# Reading an antibody interface on SdhE, side chain by side chain

The surface that this antibody Fv covered on SdhE, a bacterial FAD assembly factor, was made of short stretches of helix and the loops beside them. It mixed charged and polar side chains with exposed backbone.

The target sequence: MTTEAELNRLKWQCRRGMLELDLFLQNFLEGSYNKLPQKDQGLFAELLSNTDQDLYAWLTGQEEPSNEAFKRMVKLIRQQPKTIF

The starting design: VH: EVQLQESGPSLVKPSQTLSLTCSVTGDSVTFFQWSWIRKFPGNKLEYMGYINFDGSTFYHPSLKSRISITRDTSKNQYYLQLNSVTTEDTATYYCARGLGKYWGQGTSVTVSS VL: DIVLTQSPATLSVTPGDSVSLSCRASQSVDDKLHWYQQKSHESPRLLIKYATRLLSGIPSRFSGSGSGTDFTLSINSVETEDFGMYFCQQVYNKSRTFGGGTKLEIK

In silico complex, binder last:
Amino acid sequence: MTTEAELNRLKWQCRRGMLELDLFLQNFLEGSYNKLPQKDQGLFAELLSNTDQDLYAWLTGQEEPSNEAFKRMVKLIRQQPKTIF
Amino acid sequence: EVQLQESGPSLVKPSQTLSLTCSVTGDSVTFFQWSWIRKFPGNKLEYMGYINFDGSTFYHPSLKSRISITRDTSKNQYYLQLNSVTTEDTATYYCARGLGKYWGQGTSVTVSS
Amino acid sequence: DIVLTQSPATLSVTPGDSVSLSCRASQSVDDKLHWYQQKSHESPRLLIKYATRLLSGIPSRFSGSGSGTDFTLSINSVETEDFGMYFCQQVYNKSRTFGGGTKLEIK
Repeated sequence: MTTEAELNRLKWQCRRGMLELDLFLQNFLEGSYNKLPQKDQGLFAELLSNTDQDLYAWLTGQEEPSNEAFKRMVKLIRQQPKTIF
Repeated sequence: EVQLQESGPSLVKPSQTLSLTCSVTGDSVTFFQWSWIRKFPGNKLEYMGYINFDGSTFYHPSLKSRISITRDTSKNQYYLQLNSVTTEDTATYYCARGLGKYWGQGTSVTVSS
Repeated sequence: DIVLTQSPATLSVTPGDSVSLSCRASQSVDDKLHWYQQKSHESPRLLIKYATRLLSGIPSRFSGSGSGTDFTLSINSVETEDFGMYFCQQVYNKSRTFGGGTKLEIK
């Protein structure tokens, strides 16, 4: 289970300073993260260690990660309903 | 393995609509951004536009009045339509995934009477 | 509109020479510039993304540098397989404009 300190760190890490990227990450953190299995919560946290360039390209559909687990996580993030905001 | 293949007519008459198909294997057209690019005689490349995983599109401003990019998710294909073509639209047309790691082989289209 | 100007238009070299190809943008594109190689009768091949990041499988003799408006693709010790066209592309905005290309040819 994610601690309050861990959640606050994730919130900070989801603020990349790019509007579209921030919307993807923040929507997912607020709408879906808590519902994930603990293994996938860890995977999301690990995904955030990637560069803004890579995250932007992956989440906007321009590229995909070479890591298979990240491919799955990117799909989950993209599927977050836009209407949550 | 991701593969893209363009298909369509090699000859189109002026004022007609150019219609091309990109057939995708190894990926779903509902997951990535899918682009059309063309190469003119003289080795000039033009980015034409894309259809994204959510069905949203972007068209280069110079083509916006004439271009349409669509998809058929059941056939795993996406399409280019370019209306009112002229001889200046003679080019090799490529489909590509995203910003360009995976490209089709290209299809040559001549616009001529 | 962002215009990319590549120079020289043609570069004639002997295998083993080291070369630099220039791409200049009409406005800053930050690091949002890609480099492609295209040989005769082939599709473009992405070499470098985001000005400096070499793609997996591309020989280490290729490197990219620059940011803002001035970008350089360098080939250290050109090999016979390197001859062909080289294009830069900006990905700063959705128009994704290509440069006019540099032809690298054997002297």

All structures here were computed, and each change in binding reflects how a structure prediction model rated the variant's interface, with nothing measured. Binder residues are marked VH or VL and numbered sequentially along each chain, without an antibody numbering scheme.

At the start, the VH loops lay along target residues T60 to E64 and reached K75 and R78. On the other side, VL D31, Y50 and R53 gathered around the target's Q53, while VL K49 and R53 formed salt bridges with its E63 and D54, respectively. Each variant was built on the working design, the best so far, and compared with it.

## 1. VH F53W and D54E

Together, VH F53W and D54E sharply reduced predicted binding. In CDR-H2, F53 had rested against target F24, T60, G61 and R78, while VH D54 only grazed target K82. The variant could not be placed reliably on the target. Both side chains grew, so crowding was plausible, but the pair did not reveal which was responsible.

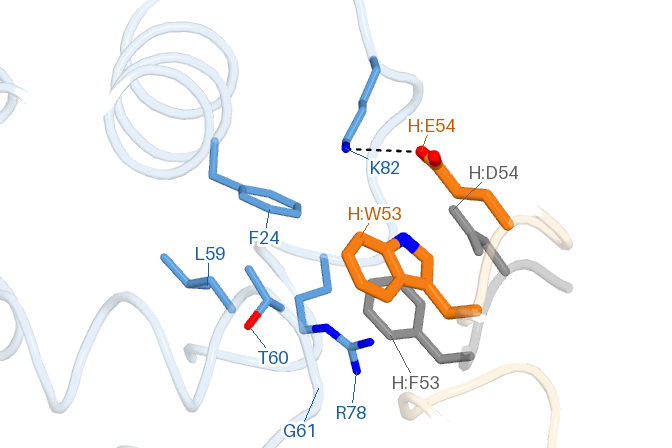
VH F53W and D54E near target F24, T60, R78 and K82, with old side chains in gray, new ones in orange and target residues in blue. Here and below, any dashes link polar atoms that lie close in one sampled model; the text counts only contacts that most of the models share.

## 2. VH D54E

With VH D54E alone, the modelled interface deteriorated. Glutamate kept the charge and added just one methylene, yet the binding position again became uncertain. Aspartate's faint contact with target K82 did not explain this. The drop was smaller than in variant 1, suggesting that tryptophan had carried a cost of its own.

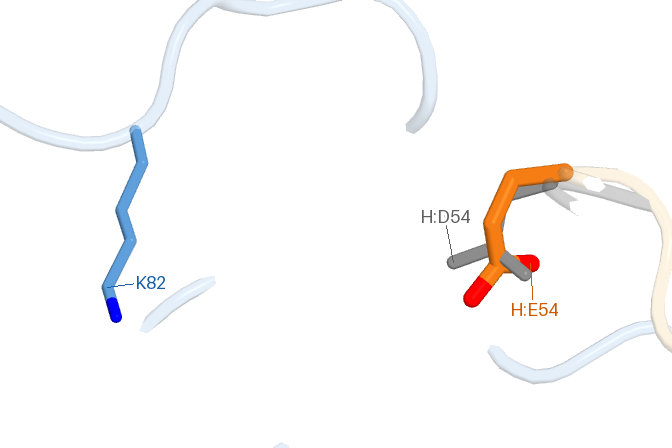
VH D54E beside target K82.

## 3. VH G98D

VH G98D caused a large fall in predicted binding. This CDR-H3 glycine had lain just within reach of target G61 and Q62, and with aspartate no dependable arrangement emerged. There may have been little room for a side chain, and a negative charge near target E63 and E64 could have added to the difficulty.

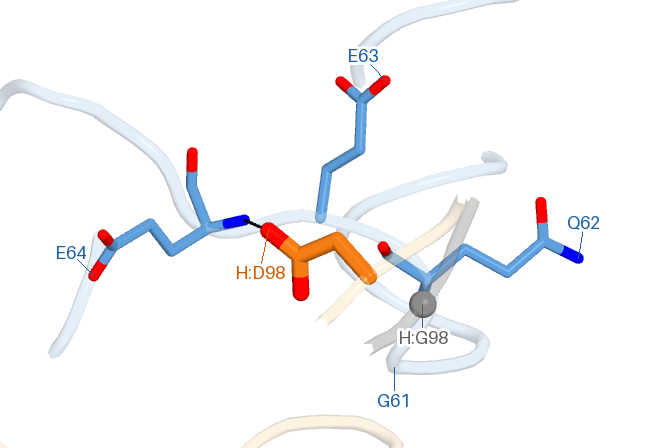
VH G98D beside target G61, Q62, E63 and E64.

## 4. VH F53I and G98L

When VH F53I was paired with G98L, the modelled interface deteriorated badly. Isoleucine replaced the flat ring lying against target F24, T60, G61 and R78, and leucine added bulk near target G61 and Q62. The model found no convincing fit. This was consistent with tight space at VH 98, although the isoleucine could also have contributed.

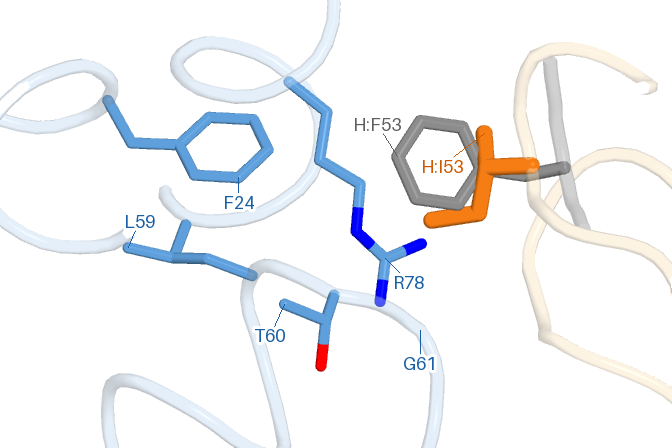
VH F53I near target F24, T60, G61 and R78, with the variant laid onto the earlier design's pose.

## 5. VL Y50R

Predicted binding was greatly reduced by VL Y50R. The CDR-L2 tyrosine had leaned on target Q53, and with arginine the complex was no longer well defined. A positive charge might seem suited to the nearby target D54, but a flexible chain was probably a poor replacement for the ring's broad face.

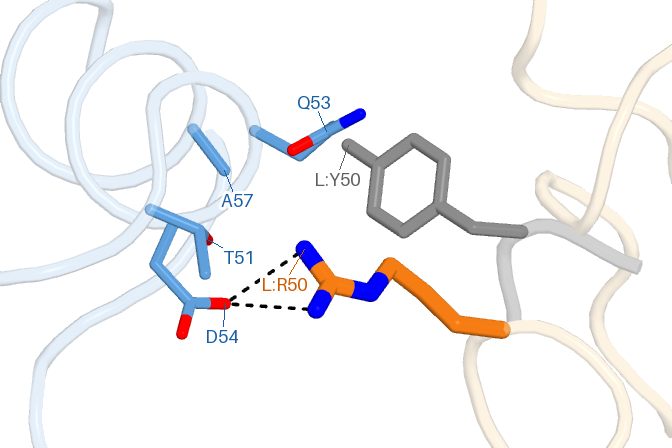
VL Y50R near target T51, Q53, D54 and A57.

## 6. VH F31Y and VL Y50N

Combining VH F31Y with VL Y50N lowered predicted binding steeply. In CDR-H1, F31 had touched target K75 and made a backbone hydrogen bond to target R78. The variant added a hydroxyl there and removed the ring beside target Q53, leaving its placement unresolved. Losing the VL tyrosine was a reasonable suspect after variant 5, but neither substitution was isolated.

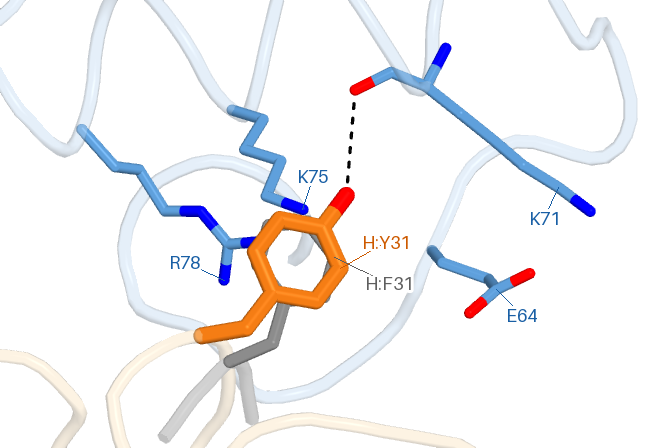
VH F31Y near target E64, K71, K75 and R78.

## 7. VH N52H and F53L

VH N52H with F53L left predicted binding essentially unchanged. Histidine gave up asparagine's hydrogen bond to the target's T60 backbone, instead resting on T60 and bonding to target E20. Leucine still reached target T60 and R78, but not F24 or G61.

Elsewhere, VL Y50 gained contact with target E63, including a hydrogen bond, while VL D31 and R53 lost their bonds to target Q53. Gains and losses apparently balanced, and the starting sequence remained the working design.

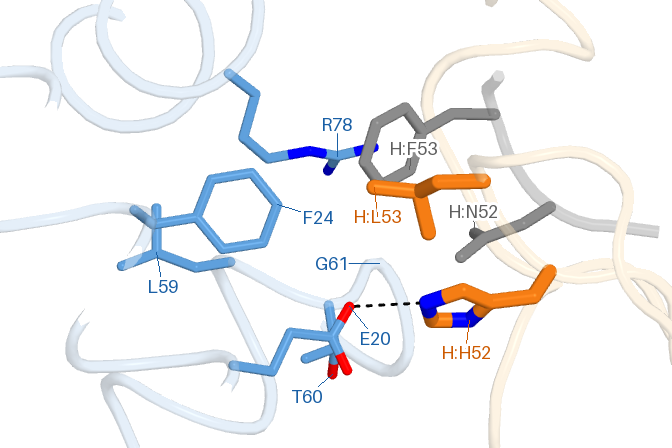
VH N52H and F53L near target E20, F24, T60 and R78.

## 8. VH L99I

The modelled interface improved with VH L99I. Leucine in CDR-H3 had rested against target Q62. Isoleucine kept that contact, extended it to target E63 and formed a backbone-to-backbone hydrogen bond with Q62. Because it branches closer to the main chain, isoleucine may have favored a loop shape that fitted this stretch of the target. The substitution entered the working design.

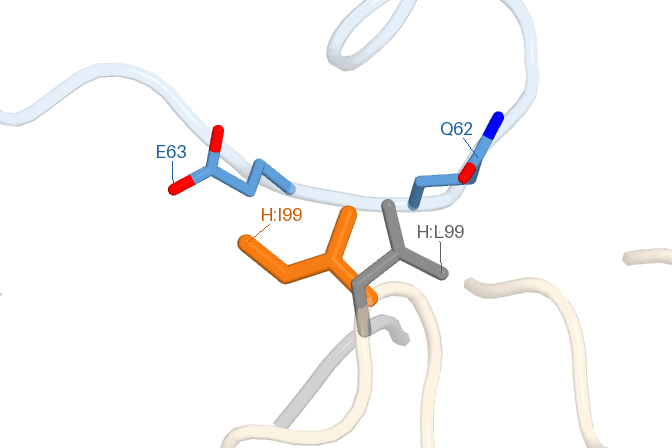
VH L99I against target Q62 and E63.

## 9. VH F32K and Q33L

The CDR-H1 pair VH F32K and Q33L reduced predicted binding severely. F32 had been lying across target G61, E63 and E64, and Q33 had bonded to target G61, backbone to backbone. No trustworthy complex was predicted for the variant. Leucine could in principle make the same backbone bond, so the lost ring or an altered loop shape may have mattered more.

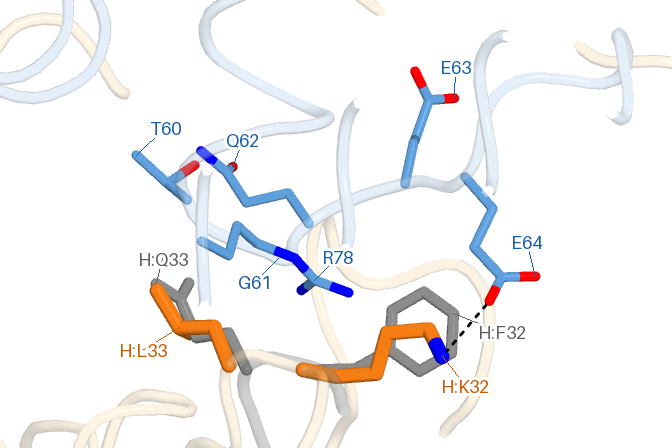
VH F32K and Q33L near target G61, Q62, E63 and E64.

## 10. VH F31L

VH F31L made no appreciable difference to predicted binding. Leucine lost the ring's contact with target K75 but preserved the backbone hydrogen bond to target R78. The aromatic side chain therefore seemed dispensable, though with no gain the working design kept phenylalanine.

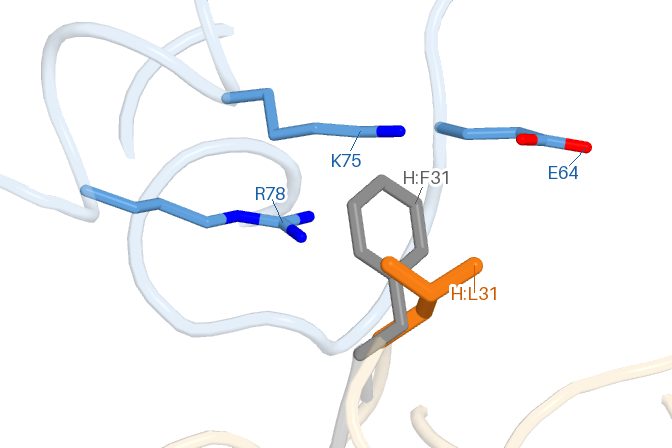
VH F31L near target E64, K75 and R78.

## 11. VH F32A and F53M

With VH F32A and F53M, the modelled interface deteriorated. Alanine only brushed target G61 and R78, giving up the ring's coverage of E63 and E64. Methionine retained target F24, T60 and R78 but lost G61. VH N52 also lost its bond to the target's T60 backbone, and VH I99 its contact with target E63.

VH R97 gained a salt bridge to target E64, and VH F31 reached target Q79. These additions apparently could not make up for removing both rings.

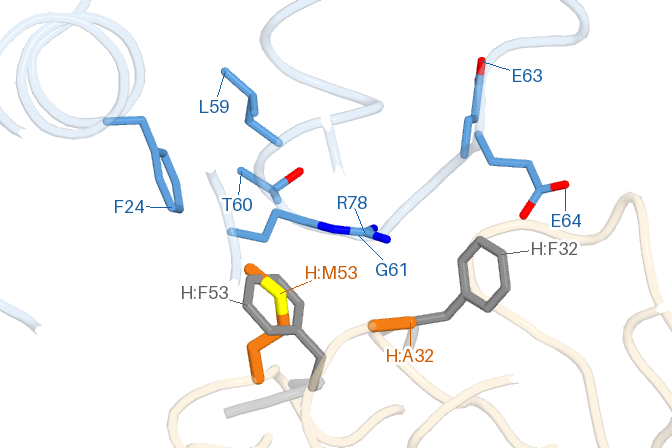
VH F32A and F53M near target F24, T60, G61, E64 and R78.

## 12. VH F53Y and VL K32W

Predicted binding was improved by VH F53Y together with VL K32W. Tyrosine kept contact with target T60, G61 and R78, lost F24, and added a hydrogen bond to the target's L59 backbone. In CDR-L1, lysine had made no lasting contact, whereas tryptophan spread over target M18, Q53 and Y56. Its large ring was a natural partner for methionine and tyrosine.

VL K94 also gained a salt bridge to target E20 and VH Q33 settled against target Q62, while VL R53 lost its bond to target Q53. Both substitutions were carried forward, with their separate contributions unknown.

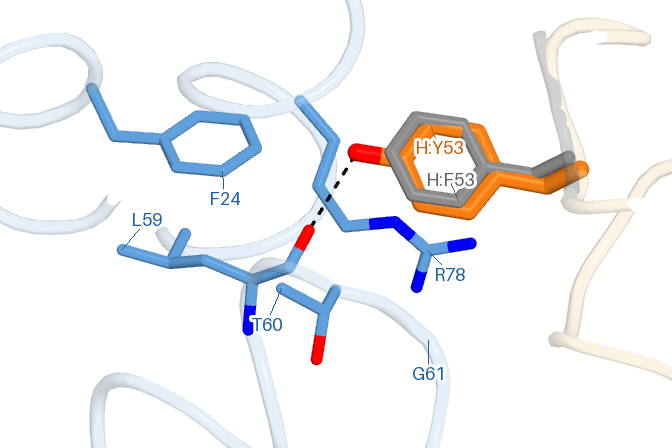
VH F53Y near target F24, L59, T60, G61 and R78.

## 13. VH N52G and VL D31S

VH N52G and VL D31S improved the modelled interface. Glycine gave up asparagine's hydrogen bond to the target's T60 backbone, and serine only skimmed target Q53, to which aspartate had bonded. VH Q33 also lost a bond to the T60 backbone, and VH Y53 lost contact with target G61.

These losses did not explain the gain. Smaller residues may have eased the fit of the neighboring rings, or removing a negative charge may have suited an acidic surface. Both substitutions joined the working design.

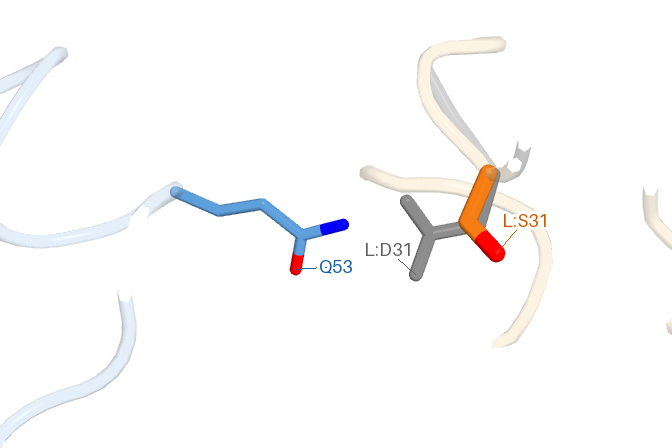
VL D31S beside target Q53.

## 14. VH Y53M and VL R96S

Pairing VH Y53M with VL R96S brought a large reduction in predicted binding. Methionine touched target T60 and R78, as tyrosine had, and added G61. In CDR-L3, serine lost arginine's marginal contact with target Q62. VL Y50 gained a bond to the target's Q53 backbone, but the salt bridge from VL K94 to target E20 disappeared. That loss may have contributed, although the contacts did not fully account for so large a drop.

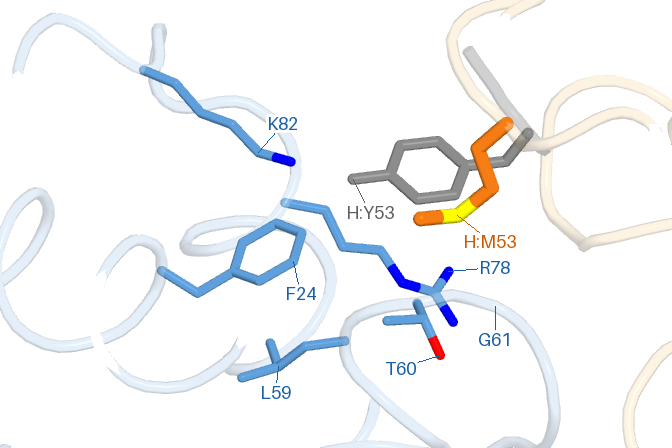
VH Y53M near target F24, T60, G61 and R78.

## 15. VL V29I and R96K

Predicted binding held steady with VL V29I and R96K. Neither valine nor isoleucine at this CDR-L1 position engaged the target consistently. Lysine kept the positive charge and turned arginine's slight touch on target Q62 into a hydrogen bond. The extra bond came with no clear benefit, and the pair was not adopted.

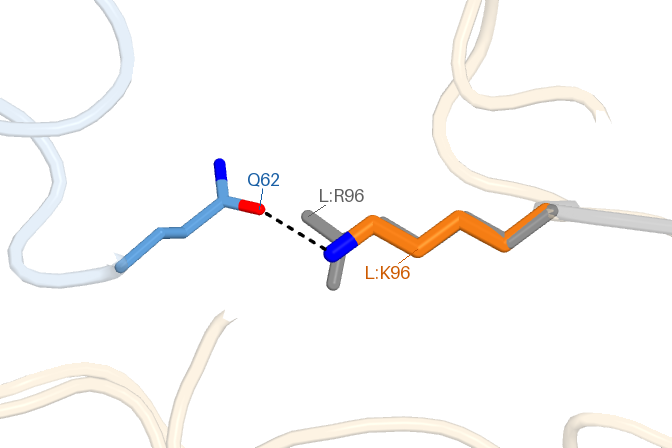
VL R96K beside target Q62.

## 16. VL T52S and R96K

VL T52S with R96K left the modelled interface about as good as before. Both threonine and serine in CDR-L2 stayed clear of the target, and lysine again bonded to target Q62. Seen with different partner substitutions, lysine looked like an even trade for arginine. The working design stayed as it was.

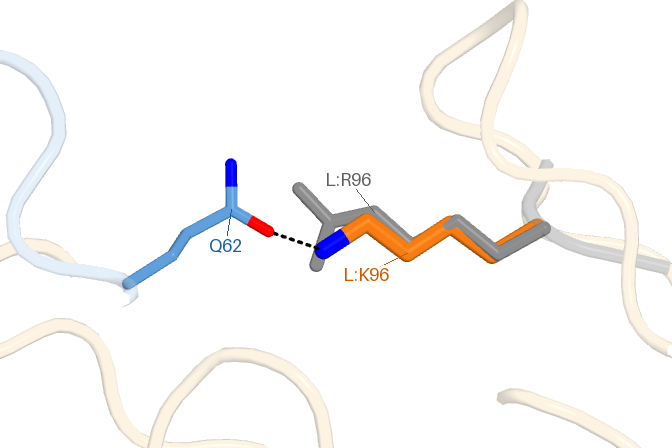
VL R96K next to target Q62, in the variant also carrying VL T52S.

## 17. VH Y53G and I99L

After VH Y53G and I99L, the modelled interface deteriorated sharply. Glycine lost tyrosine's contacts with target T60 and R78. VH Q33 also lost contact with target Q62, while VH F31 reached target K75 and VL Y50 bonded to the target's Q53 backbone.

The restored leucine kept isoleucine's contacts with target Q62 and E63, including the backbone bond, so these did not strictly require isoleucine. The missing ring was the likelier cause of the drop, though it was not tested alone.

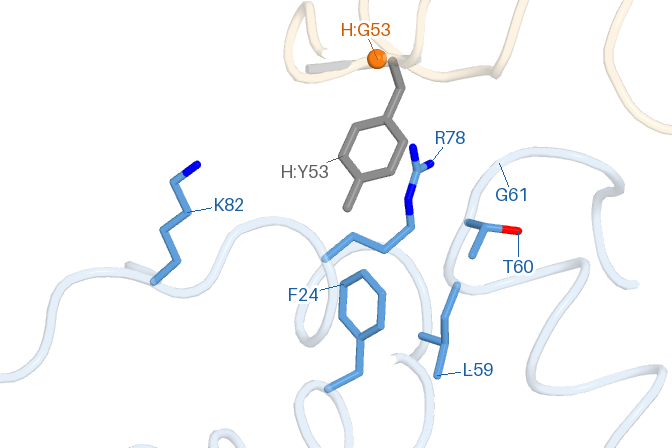
VH Y53G near target F24, T60, G61 and R78.

## 18. VL T52S

On its own, VL T52S left predicted binding unchanged. Neither residue made a stable contact with the target, so removing threonine's methyl group presumably had little to disturb. The substitution was not kept.

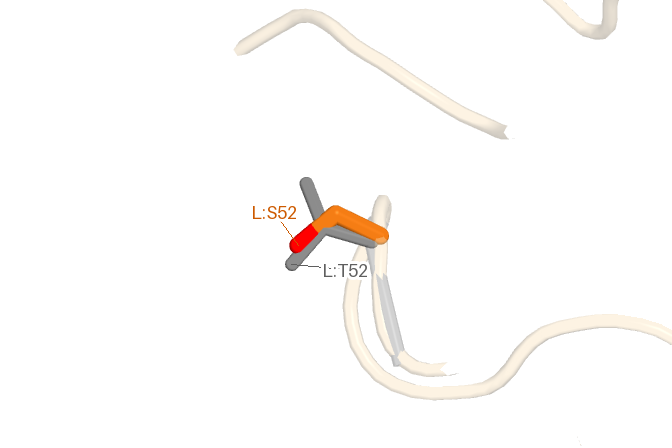
VL T52S, with no target residue close enough to be drawn.

## What the predictions favored on SdhE

The best design overall was variant 13, carrying VH N52G, F53Y and L99I with VL D31S and K32W. Its interface was modelled with confidence, and its predicted binding was far better than that of the starting design.

The final sequence: VH: EVQLQESGPSLVKPSQTLSLTCSVTGDSVTFFQWSWIRKFPGNKLEYMGYIGYDGSTFYHPSLKSRISITRDTSKNQYYLQLNSVTTEDTATYYCARGIGKYWGQGTSVTVSS VL: DIVLTQSPATLSVTPGDSVSLSCRASQSVDSWLHWYQQKSHESPRLLIKYATRLLSGIPSRFSGSGSGTDFTLSINSVETEDFGMYFCQQVYNKSRTFGGGTKLEIK

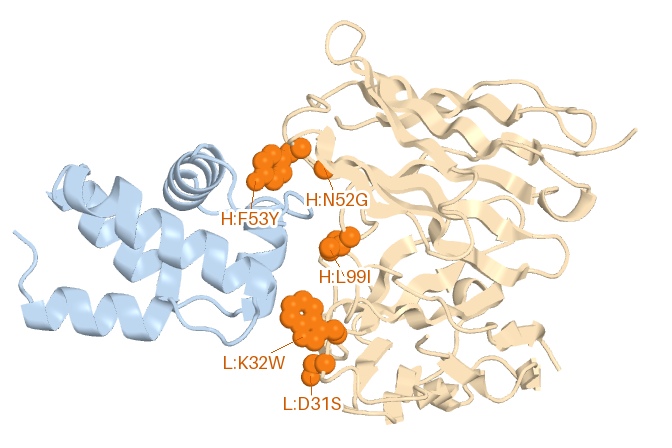
The final complex, with the target in pale blue, the binder in pale orange and side chains that differ from the start as orange spheres.

The predictions favored a binder that followed the target's G61 to E64 loop closely. VH Q33 and I99 paired with its backbone, with isoleucine preferred over leucine in the direct comparison, and the ring of VH F32 covered target E64. VH F31 bonded to target R78 through its backbone and tolerated leucine.

Aromatic side chains suited the flanks: tyrosine at VH 53 against target T60 and R78, tyrosine at VL 50 against target Q53, and tryptophan at VL 32 across target M18, Q53 and Y56. Positive residues met the acidic ones, with VL K49, R53 and K94 pairing with target E63, D54 and E20, respectively. Small residues at VH 52 and VL 31 were favored as a pair, and arginine or lysine served equally at VL 96.

The predictions argued against adding a side chain at VH G98, lengthening VH D54 or replacing VL Y50. Variants that removed the ring of VH F32, or put tryptophan, isoleucine, methionine or glycine at VH 53, also fared worse, though always alongside another substitution. Overall, the model favored close backbone pairing flanked by well-fitted rings, and an extra hydrogen bond was no guarantee of a gain.